# Shaping a minibinder for a bacterial YhcG N-terminal domain protein

The target is a bacterial YhcG N-terminal domain-containing protein, possibly just one domain of it, and the binder is a 78-residue miniprotein. Every structure and binding change here comes from a computational model, with nothing measured.

Target sequence: METNEKMKSFDEIVALIDNARNNAIKKANEELIMLYWNVGQYISQKVAAAEWGDSIVDELADFIKSNYPKIKGFNRRRLYRMKQFYETYKDNEFVSPLVTQISWTNHLTILSKTKSMEEKELRLLKK

Starting binder: RRRDDDDDDDDDDEADALLEEIKTQLSGAPSLSDFRFVFTQFAIYILLSDDDFPDDLFPRQAELFKRAYERFRRRESQ

Computed backbone of the complex, before any changes:
Amino acid sequence: METNEKMKSFDEIVALIDNARNNAIKKANEELIMLYWNVGQYISQKVAAAEWGDSIVDELADFIKSNYPKIKGFNRRRLYRMKQFYETYKDNEFVSPLVTQISWTNHLTILSKTKSMEEKELRLLKK
Amino acid sequence: RRRDDDDDDDDDDEADALLEEIKTQLSGAPSLSDFRFVFTQFAIYILLSDDDFPDDLFPRQAELFKRAYERFRRRESQ
């Protein structure tokens, strides 16, 4: 009986860990999507305005590698995919509004949780 | 074109597997939150991959999401 209750308590702890990890991953992924969309949009619009040539993806990748080597994940292939990602989805009736609403919803959620956690931390300090 | 196209079958199989997984996760009665989660997960996977996925992978993904969303909207209007 105690072993069953202990295992149920362990299952509850694992569920808390999984929920927290899944929420953190979900929010991080939403921020990454916004980042990649914005980078792709910037490149796409500069190329379309003839301000940047077609080789700009190679030049940007080299610039980041040489001047900001701690920034990972912005090689030539991924920068080109970010450009393709934006260009593919910018006119998609489902995805384009979804991406912009992810950014807004994510921002409001962060503000709400930060305020609640500050209140909980203040109550703990009083105790 | 490159004559190594014969070995592209593995990349096409991976792309097809991704698209089938998307179809599977969208086959039920997804909420808007489910659509957002599934889209985000697979878009991130593709964006971060160094694999040689076909150039039409994002267009094919977009079509799958469009069709699944249209089915969702028709269900909601009934």

The starting design meets a mostly helical surface with its second and third helices and the loop between them. On helix 2, Phe39 rests among the target's Phe85, Tyr89, Val95, Leu98 and Val99, while Leu47 lies against the target's Tyr36, Arg81, Met82 and Phe85. The acidic loop runs past the target's Arg77, Arg78 and Arg81, and helix 3 covers its Thr88, Tyr89 and Phe94.

Each design makes one replacement in the baseline, the best binder so far.

## 1. Gln41 to Arg

Assuming the binder acquires Gln41 to Arg, the complex is predicted to be about as stable as before. This helix 2 glutamine only grazes the target's Asn29, and arginine does the same. The added charge finds no partner, and the baseline stands.

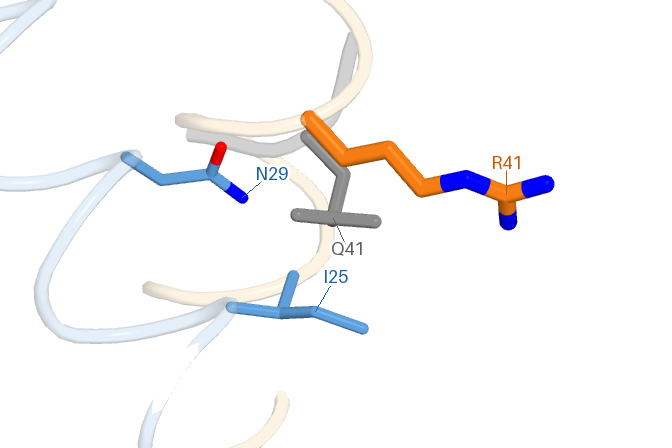
Gln41 to Arg beside the target's Ile25 and Asn29, with the old side chain in gray, the new one in orange and target residues in blue. Here and below, any dashes link polar atoms that lie close in one sampled model; the text follows the consensus of the predictions, so the two can differ.

## 2. Leu48 to Gln

In the Leu48 to Gln variant, predicted recognition of the target is better. At the end of helix 2, leucine packs against the target's Tyr36 and Arg78. Glutamine keeps the Tyr36 packing and a backbone hydrogen bond to Arg78, and adds a hydrogen bond to Tyr36. The binder's Asp50 also gains one to the target's Asn75.

A neutral amide seems well suited to this spot, where it can both lie against a tyrosine and bond with it. This design becomes the baseline.

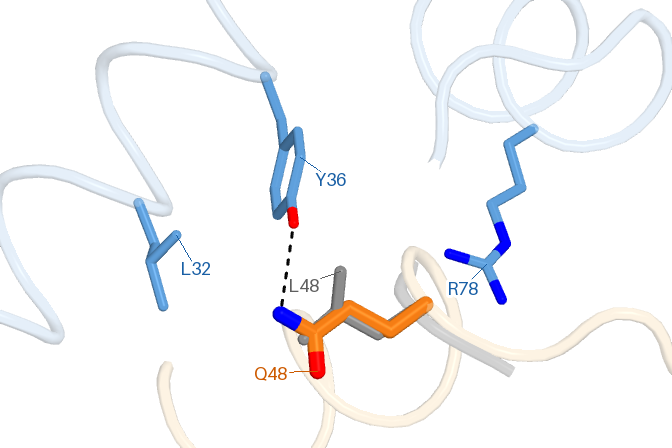
Leu48 to Gln with the target's Leu32, Tyr36 and Arg78.

## 3. Asp51 to Val

Asp51 to Val is likely a wash for predicted binding. This loop residue hydrogen-bonds to the target's Arg81 through the backbone, an interaction that survives with valine. The binder's neighboring Asp52 gains a salt bridge to the target's Arg77, without a net benefit. Asp51 stays.

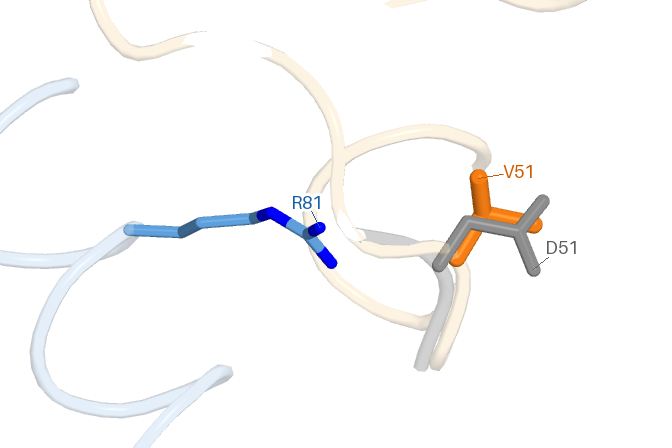
Asp51 to Val near the target's Arg81, with the old binder laid onto the new pose.

## 4. Leu47 to Arg

The computed verdict on Leu47 to Arg is sharply reduced binding. Leucine on helix 2 nestles among the target's Tyr36, Arg81, Met82 and Phe85. With arginine, the model cannot place the binder reliably, so there are no new contacts to read. Burying a positive charge in a largely nonpolar site, close to the target's own arginines, is a plausible cause. Leu47 stays.

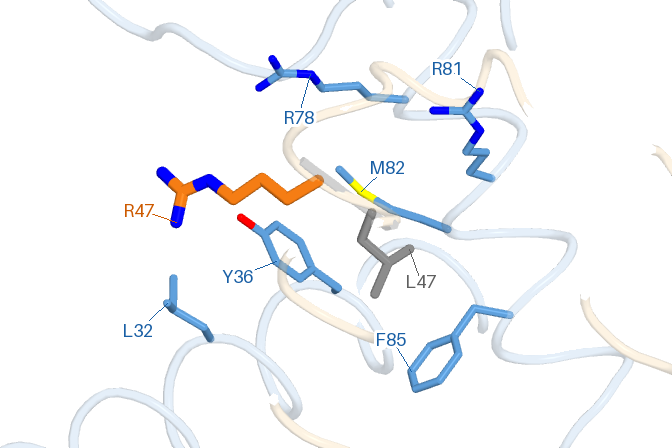
Leu47 to Arg laid onto the earlier pose, among the target's Tyr36, Arg78, Arg81, Met82 and Phe85.

## 5. Phe37 to Asp

With Phe37 to Asp, the complex is expected to be about as stable as the baseline. In the current pose, this helix 2 ring only brushes the target's Asn29. Aspartate forms a salt bridge with the target's Lys26, but exposed charge pairs often earn little because water competes for both partners. The replacement is not kept.

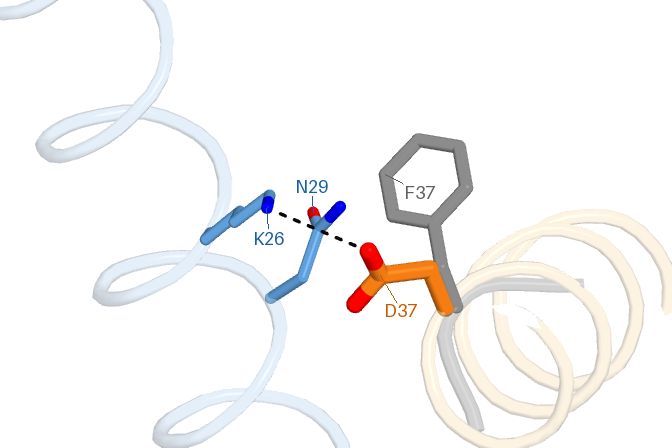
Phe37 to Asp beside the target's Lys26 and Asn29.

## 6. Lys66 to Leu

The Lys66 to Leu variant is predicted to recognize the target less well. Lysine on helix 3 leans on the target's Phe94, and so does leucine, but the binder's pose shifts. A more hydrophobic side chain does not automatically help beside an aromatic ring, and the contact alone doesn't explain the loss. The baseline is unchanged.

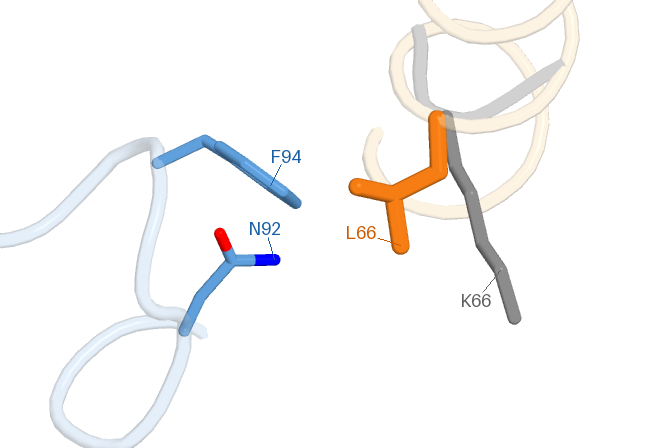
Lys66 to Leu near the target's Asn92 and Phe94, with the old binder laid onto the new pose.

## 7. Phe53 to Ile

Phe53 to Ile is likely a setback for modelled binding. The loop phenylalanine hardly reaches the target's Arg81, whereas isoleucine packs against it, and the binder's Asp55 gains a backbone hydrogen bond to the target's Gln84. These gains don't account for the result, though the ring may help shape the loop. Phe53 stays.

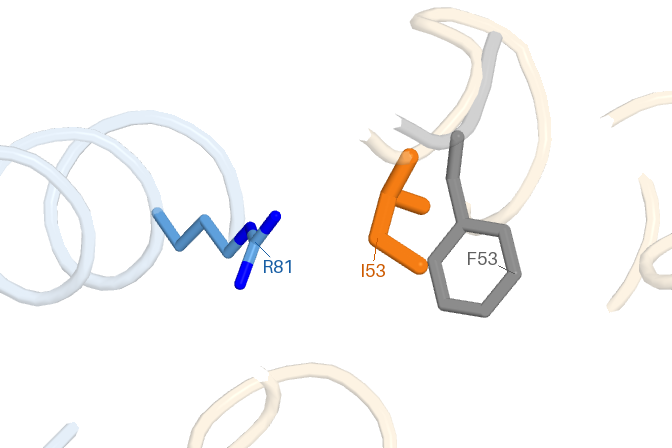
Phe53 to Ile beside the target's Arg81, with the old binder laid onto the new pose.

## 8. Phe39 to Tyr

For Phe39 to Tyr, the predicted verdict is reduced binding. Here the helix 2 phenylalanine contacts the target's Phe85, Tyr89, Val95 and Val99. Tyrosine keeps Tyr89 and Val95 but loses Phe85 and Val99, while the binder's Arg36 picks up packing against the target's Glu30. The added hydroxyl probably fits poorly in this greasy pocket, so the baseline stands.

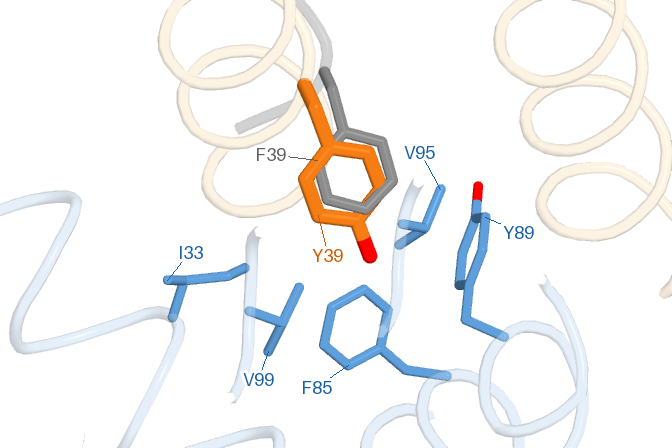
Phe39 to Tyr among the target's Ile33, Phe85, Tyr89, Val95 and Val99.

## 9. Glu70 to Trp

If the binder takes on Glu70 to Trp, the modelled complex is about as stable as before. Glutamate on helix 3 skims the target's Phe94, and tryptophan merely skims its Glu93 instead. Even a large ring finds little to hold at this edge, and Glu70 stays.

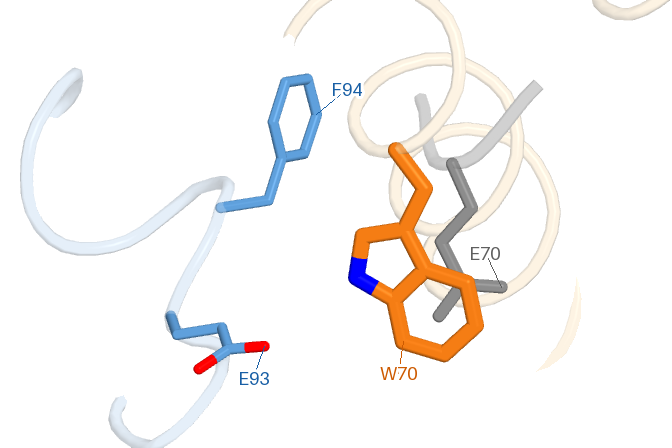
Glu70 to Trp near the target's Glu93 and Phe94.

## 10. Phe37 to Tyr

In the Phe37 to Tyr variant, predicted recognition is intact. Tyrosine trades a glancing contact with the target's Asn29 for packing against its Lys26. Since aspartate also made little difference, this looks like a tolerant rim position. The baseline keeps phenylalanine.

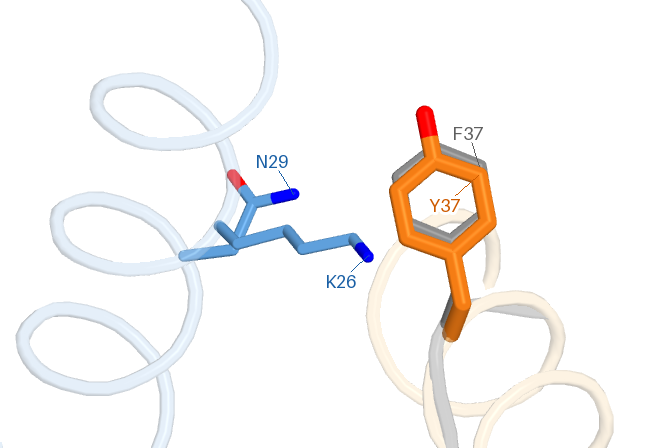
Phe37 to Tyr beside the target's Lys26 and Asn29.

## 11. Leu47 to Ala

Leu47 to Ala comes out as a wash in the prediction. The pose shifts, and alanine gives up leucine's packing on the target's Arg81, Met82 and Phe85. It sits against Leu32 and Tyr36, with backbone hydrogen bonds to Tyr36 and Arg78.

Elsewhere, the binder's Phe35, Ala43 and Ser49 gain contacts with the target's Phe94, Ile33 and Arg78, respectively. The binder's Ile44 loses Leu32, and its Gln48 loses Tyr36. Resettling apparently compensates for a smaller side chain, though it could not accommodate arginine. Leu47 stays.

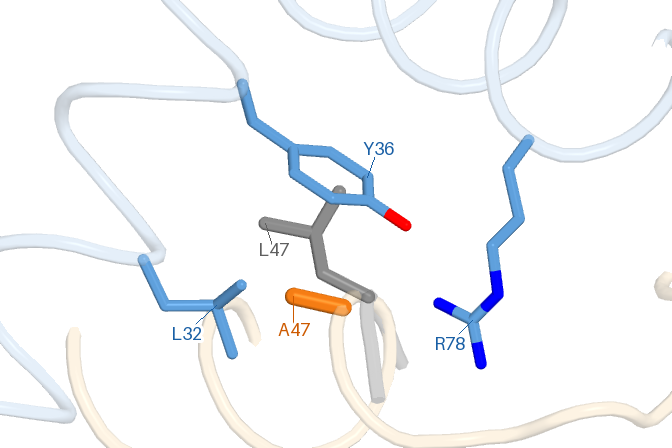
Leu47 to Ala near the target's Leu32, Tyr36 and Arg78, with the old binder laid onto the new pose.

## 12. Lys66 to Thr

The modelled verdict on Lys66 to Thr is improved binding. Threonine exchanges lysine's packing on the target's Phe94 for a hydrogen bond to its Asn92, although the binder's Phe58 loses a backbone hydrogen bond to the target's Tyr89. Given the leucine result, a short polar partner for Asn92 seems more useful here than nonpolar contact. This design becomes the baseline.

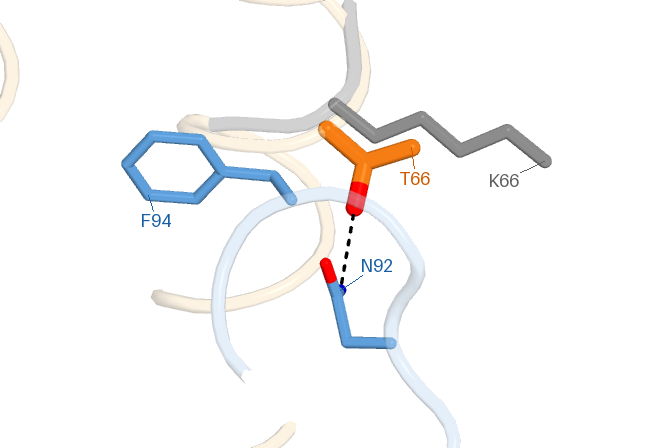
Lys66 to Thr with the target's Asn92 and Phe94.

## 13. Phe39 to Met

Assuming the binder acquires Phe39 to Met, the complex is predicted to be much less stable. In this baseline, phenylalanine touches the target's Phe85, Tyr89, Phe94 and Val95. Methionine loses them all and reaches only Val99, while the binder's Asp55 gains a backbone hydrogen bond to the target's Gln84.

Together with the tyrosine result, this suggests the pocket wants a flat ring that is wholly nonpolar. Phe39 stays.

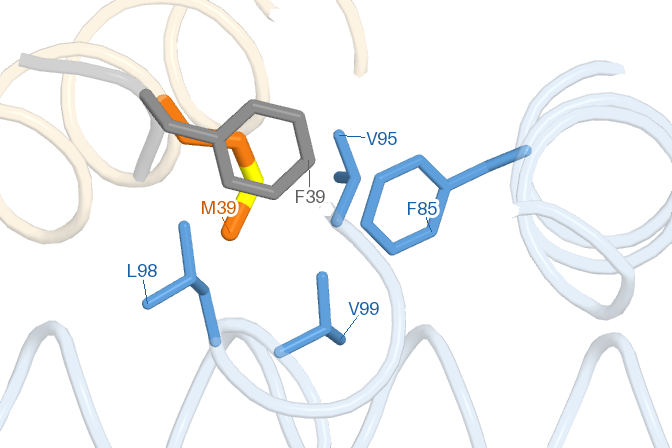
Phe39 to Met among the target's Phe85, Val95, Leu98 and Val99, with the old binder laid onto the new pose.

## 14. Ala43 to Ser

The Ala43 to Ser variant shows better predicted recognition. Both small side chains sit on helix 2 against the target's Phe85, and serine shows no hydrogen bond of its own to the target. The binder's Asp55 does gain one to the target's Gln84, so the benefit may be indirect, but the contacts leave the cause uncertain. Serine joins the baseline.

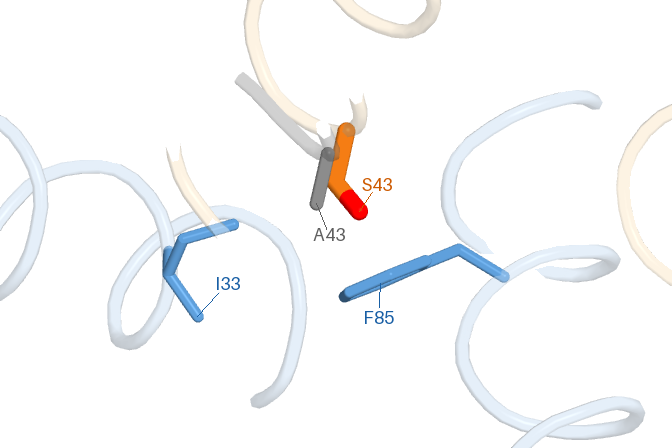
Ala43 to Ser beside the target's Ile33 and Phe85.

## 15. Asp12 to Glu

Asp12 to Glu likely makes no real difference to predicted binding. The position lies in the binder's acidic N-terminal stretch, where neither side chain makes lasting contact with the target. The baseline stands.

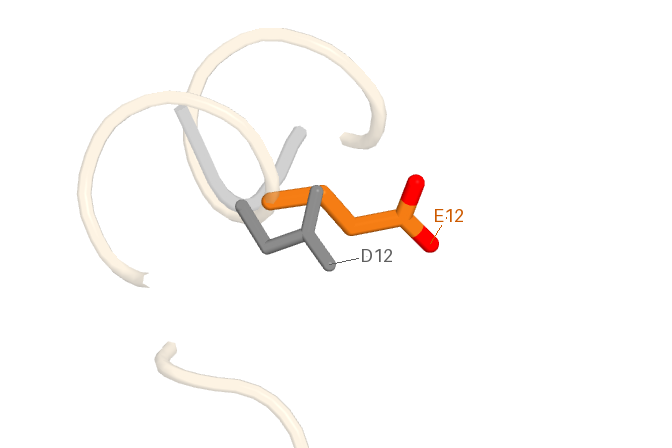
Asp12 to Glu, with the old binder laid onto the new pose and no target residue close enough to draw.

## 16. Gln48 to Asp

The computed verdict on Gln48 to Asp is reduced binding. Aspartate keeps glutamine's packing and hydrogen bond with the target's Tyr36, plus the backbone bond to Arg78. Farther off, the binder's Phe39 trades the target's Phe94 for Val99, and the binder's Arg73 loses a salt bridge to the target's Glu93.

The local contacts don't explain the drop, but a shorter, charged side chain may preserve them at the expense of fit elsewhere. Gln48 stays.

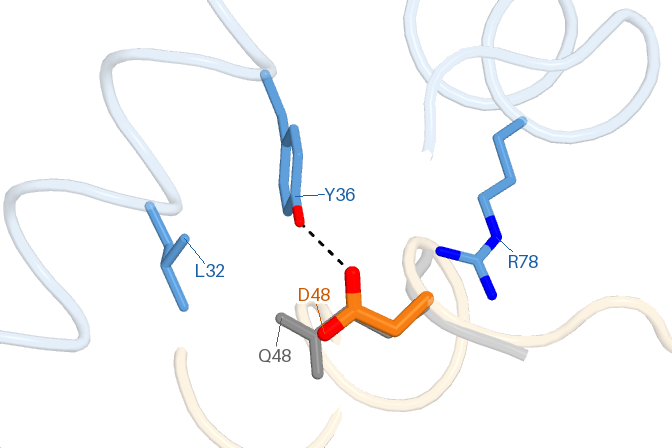
Gln48 to Asp with the target's Leu32, Tyr36 and Arg78.

## 17. Pro59 to Glu

With Pro59 to Glu, the complex is expected to be less stable. Both residues only brush the target's Thr88, so the contact changes lie elsewhere. The binder's Phe39 swaps the target's Phe94 for Val99, its Asp55 loses the bond to Gln84, and its Phe58 comes off Arg81. In return, the binder's Arg36 reaches the target's Ile102 and Phe58 regains its backbone bond to Tyr89.

Proline's rigidity near the start of helix 3 may help position its neighbors. It stays.

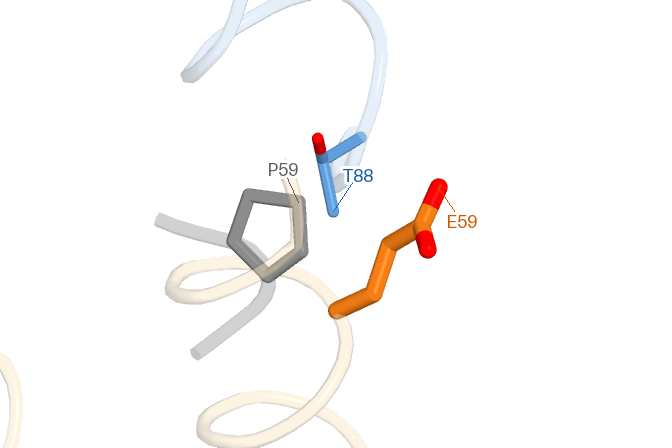
Pro59 to Glu beside the target's Thr88.

## What this target wants from a binder

The best design is design 14, which carries Leu48 to Gln, Lys66 to Thr and Ala43 to Ser. It is predicted to bind far better than the start, with a confidently modelled interface.

Final binder: RRRDDDDDDDDDDEADALLEEIKTQLSGAPSLSDFRFVFTQFSIYILQSDDDFPDDLFPRQAELFTRAYERFRRRESQ

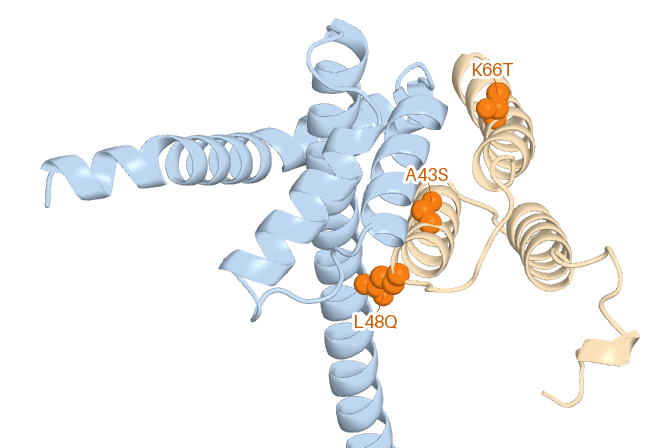
The final complex, with the target in pale blue, the binder in pale orange and the replaced side chains Ser43, Gln48 and Thr66 as orange spheres.

The predictions favor a nonpolar center. Binder position 39 does best with phenylalanine against the target's Phe85, Tyr89, Phe94 and Val95. Position 47 suits leucine, or alanine with a shifted pose. The binder's Ile44, Phe58, Phe65 and Tyr69 extend the packing, and its Asp50 pairs with the target's Arg78, though none of these was varied.

Around that center, the predictions favor neutral polar side chains on the binder: glutamine at 48 for the target's Tyr36, threonine at 66 for its Asn92, and a small serine at 43 beside its Phe85. Binder positions 12, 37, 41, 51 and 70 tolerate the replacements tried.

The changes to avoid, on these predictions, are above all arginine at 47 and methionine at 39, followed by tyrosine at 39, aspartate at 48 and leucine at 66. The binder's Phe53 and Pro59 also look worth keeping, despite how little of the target they touch.